# Shaping a minibinder for a TtuA-like protein

The starting design is a 65-residue minibinder that lays two helices against the target, a 2-thiouridine synthetase TtuA-like N-terminal LIM domain-containing protein.

Target sequence: MRCHICGRKGAIFLPYLGKWLCEKHFLRMVRKRFGSNLRRFFKKGEALSLPKGKTLPEVVLRKLMEGKPFRFSRGRKVKADYLEKIANDILLSLFEGKFPKVTLKDKPLYNFRYEELKFFADLLGLKYEESYVRNELVEEVVKYKPGALFSLVGWFG

Starting binder: MLTNEDIKEILKILKKLIREMKEKNGGKVSKETILHVAEIMLKLLIGDDDEDAEFIRRIMKRLLR

Modelled complex:
Amino acid sequence: MRCHICGRKGAIFLPYLGKWLCEKHFLRMVRKRFGSNLRRFFKKGEALSLPKGKTLPEVVLRKLMEGKPFRFSRGRKVKADYLEKIANDILLSLFEGKFPKVTLKDKPLYNFRYEELKFFADLLGLKYEESYVRNELVEEVVKYKPGALFSLVGWFG
Amino acid sequence: MLTNEDIKEILKILKKLIREMKEKNGGKVSKETILHVAEIMLKLLIGDDDEDAEFIRRIMKRLLR
């Protein structure tokens, strides 16, 4: 169980990639993925309103936004919705016979798994309230095909 | 190619999806709507062009008769 980048002891397994990462390369991956999402979704200097709650995704979102080139004031609302939350919302809409309406451009955590947010927060010593949205069907889908939720969210987003 | 174990796991997921759809809609979900959502799930799990997808579709239609 070794980090696929550097060969040191793996700290977290990413099932959708089939790869282990050490703490250093996990943190690097988180920051790079988040930075990429920000560049796709927002413009430098844009006025952004961040959520103020204490849930894990909200705490991680605010932490990752530190030092970013935005004005944090009244402005475009940024949401802390993460992969499993969005997937659950999509499935609930489909179960009601409705076409899911998903906006990804206000959700820079959209492609982060809850476990990844939790590991990031724990490594940095952040305090948070647990908020995982449990859905047994989602869990079975991920167990069978670990990358499935990324595809689901991408298709409807 | 899907193994027998793959087919069993996919059908387990599809059966659970059908049950949850009926529960959420108070039993008032049409067969057509169930098949549509099941097709979305099947595409997500294995894709539309797989030969095994047609076999699984046939089983799903029988489960909904």
């Amino acid at each position: 169980m070794r980090c696929h980048i550097c060969g040191r002891k793996g700290a977290i397994f990413l099932p959708y990639l089939g790869k282990w990462l050490c703490e250093k390369h996990f943190l690097r991956m988180v920051r790079k993925r988040f930075g990429s999402n920000l560049r796709r979704f927002f413009k430098k200097g844009e006025a952004l309103s961040l959520p103020k709650g204490k849930t894990l995704p909200e705490v991680v979102l605010r932490k990752l936004m530190e030092g970013k080139p935005f004005r944090f004031s009244r402005g475009r609302k940024v949401k802390a919705d993460y992969l499993e939350k969005i997937a659950n919302d999509i499935l609930l809409s489909l179960f009601e016979g409705k076409f899911p309406k998903v906006t990804l451009k206000d959700k820079p955590l959209y492609n982060f798994r809850y476990e990844e947010l939790k590991f990031f927060a724990d490594l940095l010593g952040l305090k948070y309230e647990e908020s995982y949205v449990r859905n047994e069907l989602v869990e079975e889908v991920v167990k069978y095909k670990p990358g499935a939720l990324f595809s689901l969210v991408g298709w409807f987003g | 190619m899907l193994t027998n174990e793959d087919i069993k796991e996919i059908l387990k997921i599809l059966k659970k999806l059908i049950r949850e759809m009926k529960e959420k809609n108070g039993g008032k979900v049409s067969k057509e709507t169930i098949l549509h959502v099941a097709e979305i799930m099947l595409k997500l799990l294995i894709g539309d062009d797989d030969e095994d997808a047609e076999f699984i579709r046939r089983i799903m239609k029988r489960l909904l008769r």

On the binder's first helix, Asp6, Glu9, Ile10 and Ile13 gather around target Tyr144, while Lys12 and Lys16 form salt bridges with target Glu140 and Glu136. Further along, Leu17, Glu20, Met21 and Lys24 rest against target Phe95. The second helix meets a largely hydrophobic surface that includes target Leu94, Val141, Leu152 and Trp155.

All structures and binding outcomes here are predictions from modeled interfaces, not measurements. Each variant is built on the best design so far and compared with it.

## 1. N25A

Q: What does N25A do in the binder's loop?

A: Predicted binding is essentially unchanged. Asn25 hydrogen-bonds to the backbone of target Phe95, whereas alanine only grazes that residue. Binder Leu17 also loses contact with Phe95. The hydrogen bond seems dispensable, but removing it brings no gain, so Asn25 stays.

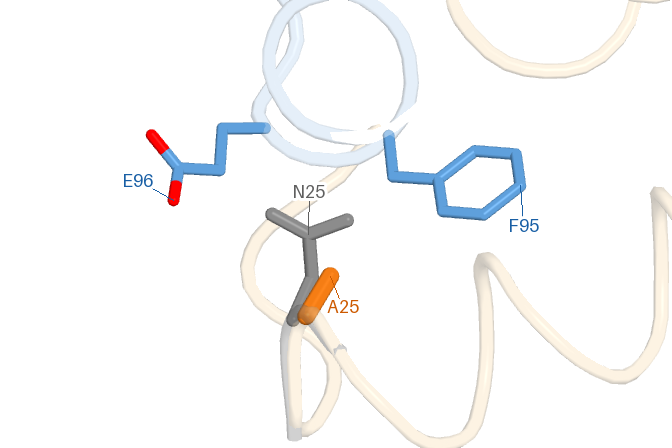
N25A beside target Phe95 and Glu96, with the old side chain gray, the new one orange and target residues blue. These views use one predicted model apiece and draw its polar contacts as dashes; the discussion ignores those that don't recur across predictions.

## 2. I40W

Q: How does the second helix respond to I40W?

A: The substitution is predicted to be strongly deleterious. Binder Ile40 lies against target Trp155 and Phe156, but with tryptophan the complex cannot be modeled reliably. The large double ring may be more than this site can hold. Ile40 is retained.

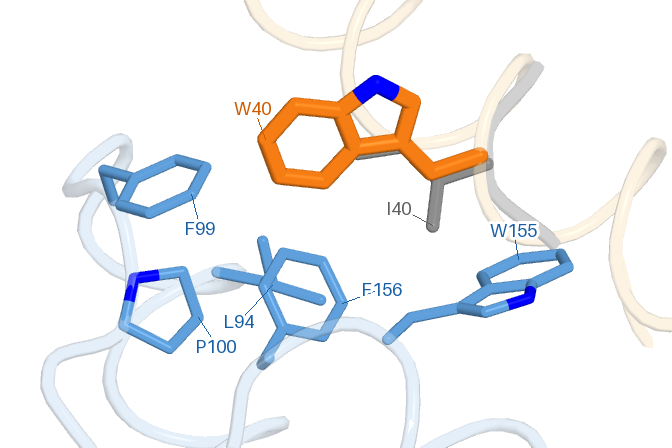
I40W with target Leu94, Phe99, Pro100, Trp155 and Phe156.

## 3. K12R

Q: What follows from K12R, an exchange of positive side chains?

A: It is predicted to be neutral. Arginine forms the same salt bridge with target Glu140 as lysine, suggesting that either can supply the charge. Binder Glu9 no longer sits near the like-charged Glu140, with no evident benefit. The design keeps Lys12.

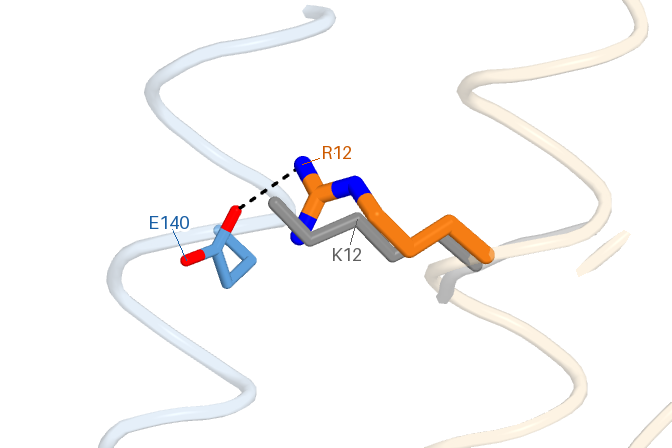
K12R next to target Glu140.

## 4. M21L

Q: How does M21L fare on the first helix?

A: Predicted binding is sharply reduced. Binder Met21 nestles against target Phe95, and the leucine variant has no dependable bound arrangement. Both residues are hydrophobic, so shape may be the issue: methionine's flexible, unbranched chain can fit where a forked one cannot. Met21 remains.

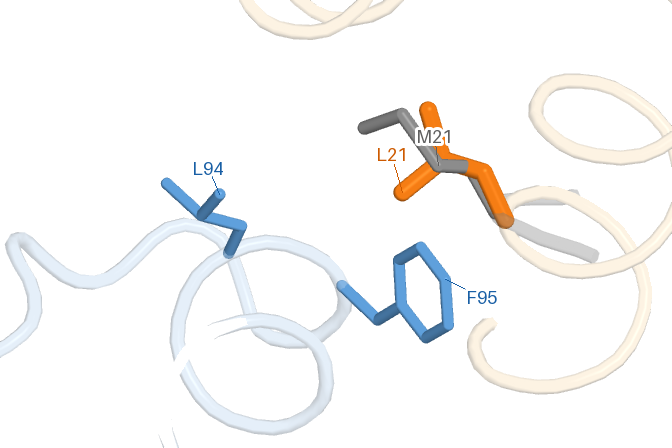
M21L near target Leu94 and Phe95.

## 5. L44F

Q: What happens when L44F puts an aromatic ring on the second helix?

A: This is predicted to diminish binding greatly. Binder Leu44 fits against target Ala148, Ser151 and Leu152, and its backbone hydrogen-bonds to Lys145. With phenylalanine, the binder cannot be placed with confidence, perhaps because the site is too snug for a rigid ring. Leu44 is kept.

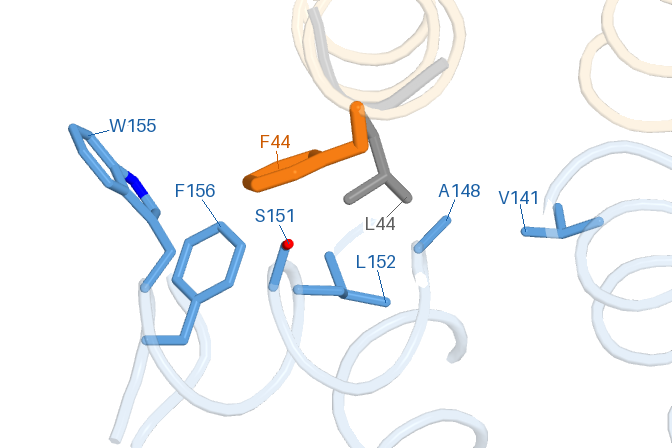
L44F among target Val141, Ala148, Ser151, Leu152, Trp155 and Phe156.

## 6. L17A/K24R

Q: What is the joint effect of L17A/K24R on the first helix?

A: The pair is predicted to boost binding. Both binder positions keep their contact with target Phe95, while Ala17 adds Leu137 and Arg24 adds Leu92. Binder Met41 shifts from target Val141 to Leu137, and Leu44 loses its backbone hydrogen bond.

The smaller alanine may let the helix settle differently while arginine reaches further, but neither substitution can be credited alone. Both are carried forward in what is now the best design so far.

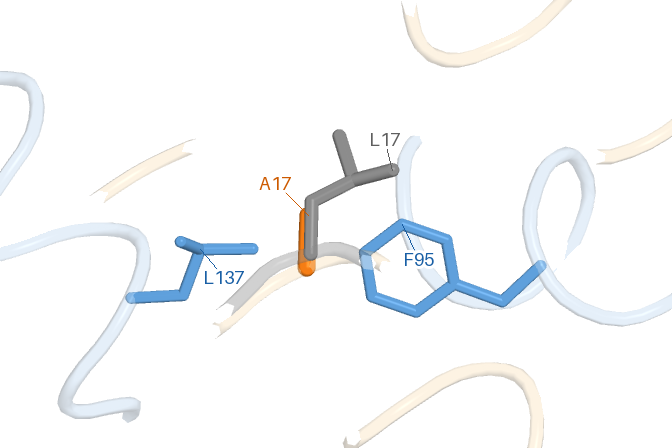
L17A, one substitution of the pair, with target Phe95 and Leu137.

## 7. K43E

Q: What does reversing a charge with K43E do?

A: Predicted binding is reduced. Binder Lys43 lies against target Trp155, and so does glutamate, so the contacts do not explain the loss. A positive side chain may suit the electron-rich aromatic ring better than a negative one. Lys43 stays.

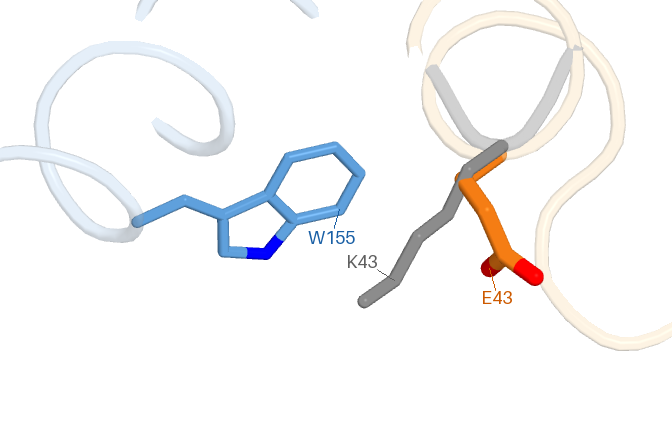
K43E alongside target Trp155.

## 8. E20R

Q: How does the opposite reversal, E20R, play out on the first helix?

A: Predicted binding stays about level. Arginine preserves Glu20's contact with target Phe95 and adds a salt bridge to Glu136, while binder Arg24 gains one to Glu96. Exposed charge pairs compete with water, which may be why they add so little. The substitution is not adopted.

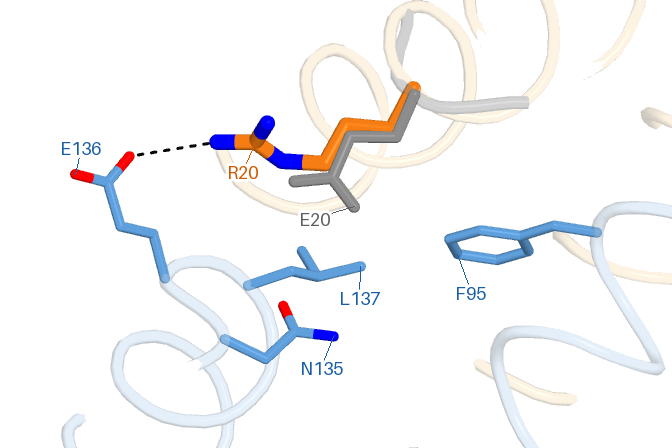
E20R with target Phe95, Asn135, Glu136 and Leu137.

## 9. K43L

Q: What about a hydrophobic replacement, K43L?

A: It is predicted to be deleterious. Leucine touches target Trp155 just as lysine does. Since it carries no charge, repulsion cannot explain both this result and glutamate's; losing lysine's positive tip or long reach could. The binder keeps Lys43.

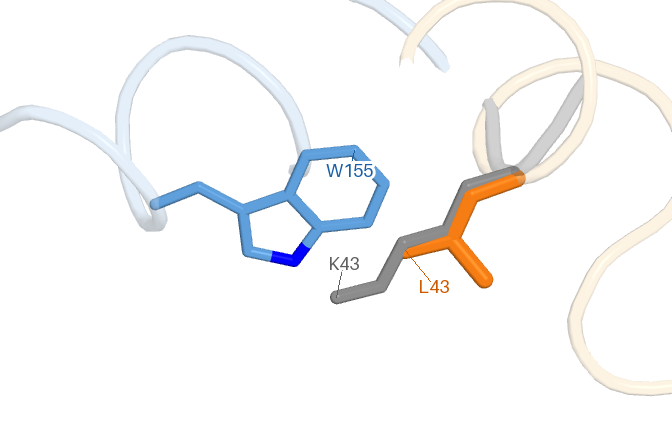
K43L beside target Trp155.

## 10. V37A

Q: What comes of trimming a second-helix side chain with V37A?

A: The variant is predicted to diminish binding. In the best design so far, binder Val37 contacts target Leu94 and Phe95, whereas alanine merely brushes Leu94. Removing valine's methyl groups probably leaves this hydrophobic patch underfilled. Val37 is retained.

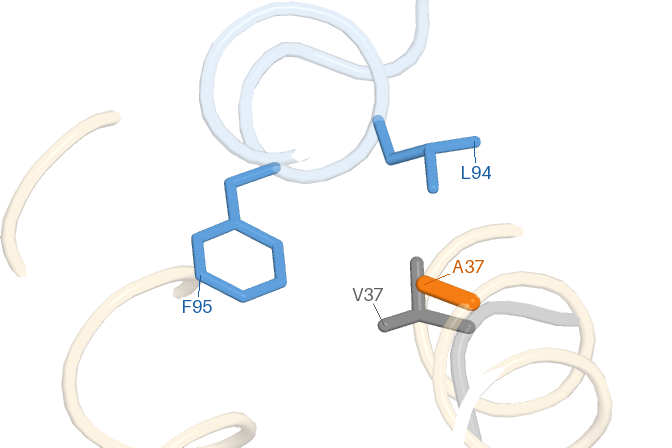
V37A facing target Leu94 and Phe95.

## 11. K43I

Q: How does K43I compare with the best design so far?

A: Predicted binding is greatly reduced. Contact with target Trp155 again persists, leaving the size of the drop unexplained. Isoleucine lacks lysine's charge and reach, and its branch near the backbone may fit the helix less comfortably. Lys43 stays in place.

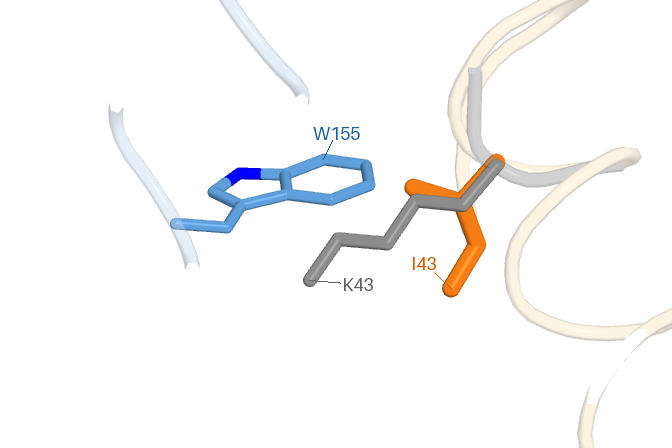
K43I against target Trp155.

## 12. E20Q

Q: What does exchanging an acid for an amide, E20Q, do?

A: Predicted binding is improved. Glutamine keeps the contact with target Phe95, adds Leu137 and hydrogen-bonds to Asn135. Binder Arg24 gains a salt bridge to target Glu96, while Met41 loses touch with Leu137.

E20R also removes the negative charge and brings that salt bridge, yet is predicted to be neutral. Glutamine's own fit and hydrogen bond are therefore the likelier cause. E20Q joins the best design so far.

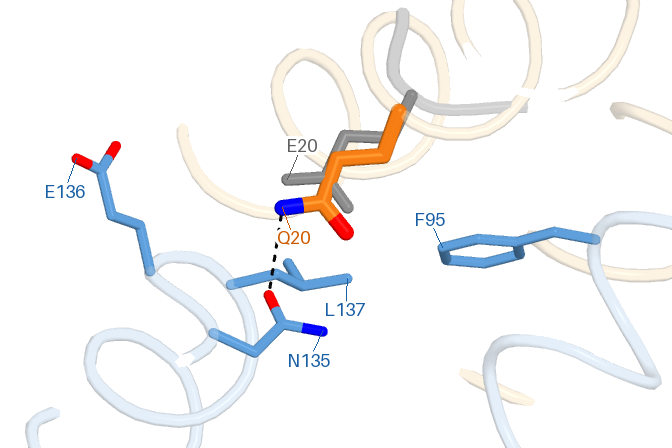
E20Q among target Phe95, Asn135, Glu136 and Leu137.

## 13. L44R

Q: What is the effect of adding a charge with L44R?

A: A large reduction in binding is predicted. Binder Leu44 now sits against target Ala148, Leu152 and Trp155, and the arginine variant gives no trustworthy complex. Burying a charge here is probably costly. Taken with L44F, this suggests a site suited to a compact hydrophobic residue, and Leu44 remains.

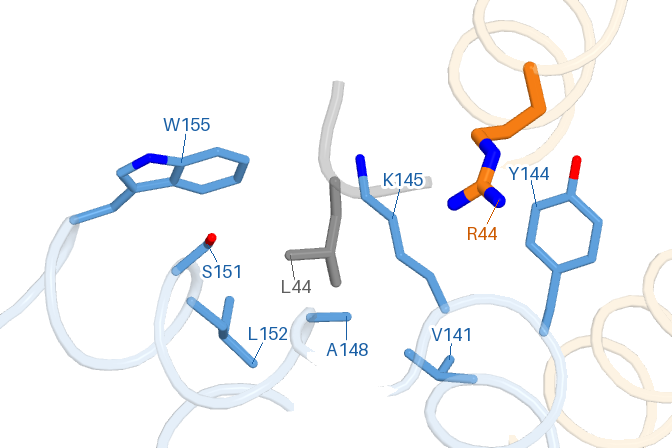
L44R, laid onto the earlier design's pose, with target residues including Ala148, Leu152 and Trp155.

## 14. T33F

Q: How does the binder fare with T33F on its second helix?

A: The substitution is predicted to be beneficial. Thr33 has no consistent contact with the target, but phenylalanine reaches Phe95 and Gly97. Binder Arg24 trades packing against Phe95 for Glu96, and Lys16 loses contact with Leu137. The ring probably helps by extending the hydrophobic interface, and T33F is carried forward.

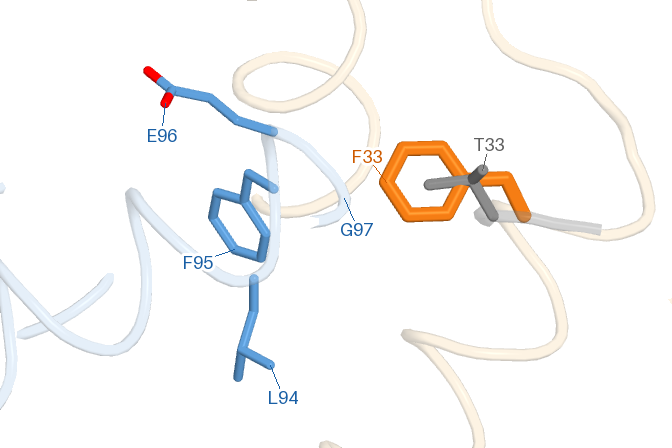
T33F with target Leu94, Phe95, Glu96 and Gly97.

## 15. I40F

Q: What does I40F do on the same helix?

A: Its predicted effect is neutral. By now binder Ile40 rests on target Leu94; phenylalanine keeps that contact and adds Leu152, Trp155 and Phe156. A single ring appears to fit where tryptophan, in the starting design, does not, but touching more residues brings no clear advantage. Ile40 stays.

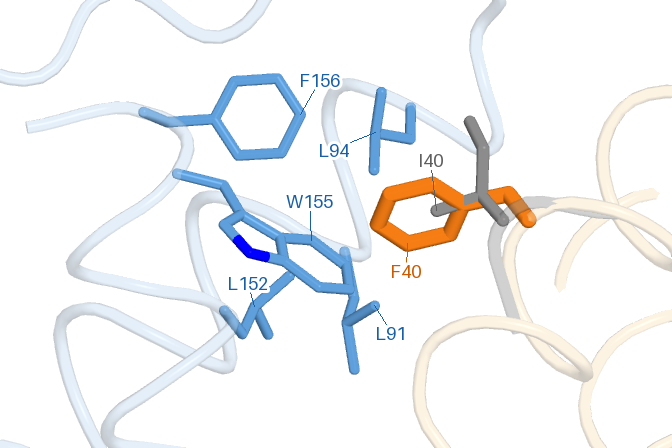
I40F among target Leu91, Leu94, Leu152, Trp155 and Phe156.

## 16. L45A

Q: What results from shortening a side chain with L45A?

A: Predicted binding is severely reduced. Binder Leu45 presses against target Val141 and Tyr144. With alanine the binder sits differently, and position 45 meets Trp155 instead. Leucine probably helps anchor the original orientation, and it is kept.

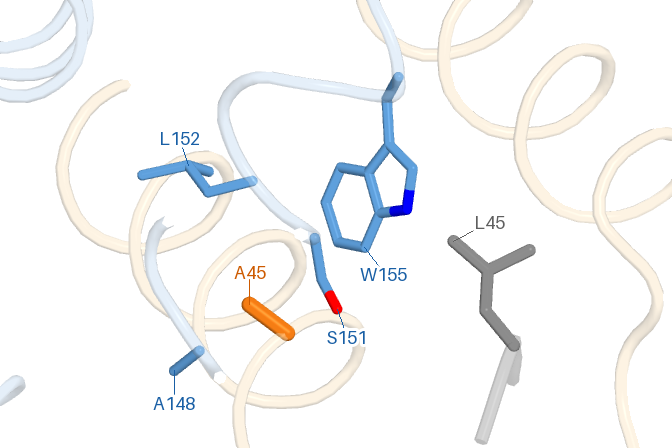
L45A, with the old binder laid onto the new pose, near target Ala148, Ser151, Leu152 and Trp155.

## The resulting design

The best design overall carries L17A/E20Q/K24R/T33F. Its interface is modeled with confidence, and its predicted binding is greatly improved over the start.

Final binder: MLTNEDIKEILKILKKAIRQMKERNGGKVSKEFILHVAEIMLKLLIGDDDEDAEFIRRIMKRLLR

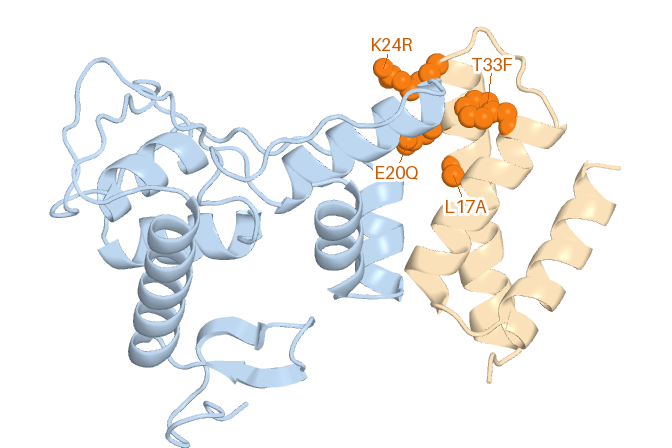
The final complex, with the target pale blue, the binder pale orange and side chains that differ from the start as orange spheres.

## What this target wants

The predictions favor a closely fitted hydrophobic center: binder Met21 and Val37 against target Phe95, Leu44 against Ala148, Leu152 and Trp155, and Leu45 against Val141 and Tyr144. Position 40 accepts isoleucine or phenylalanine. Binder Asp6, Ile10 and Ile13 stay around target Tyr144, though their importance is untested.

Around target Phe95, the models favor an aromatic ring at binder position 33, a neutral hydrogen-bonding glutamine at 20, and Ala17 together with Arg24. Lysine is preferred at 43 beside target Trp155, while either lysine or arginine serves at 12 opposite target Glu140.

The predictions argue against shrinking binder positions 37 or 45, leucine at 21, tryptophan at 40, a ring or positive charge at 44, and acidic or branched hydrophobic residues at 43. Extra salt bridges and contacts do not by themselves ensure better predicted binding.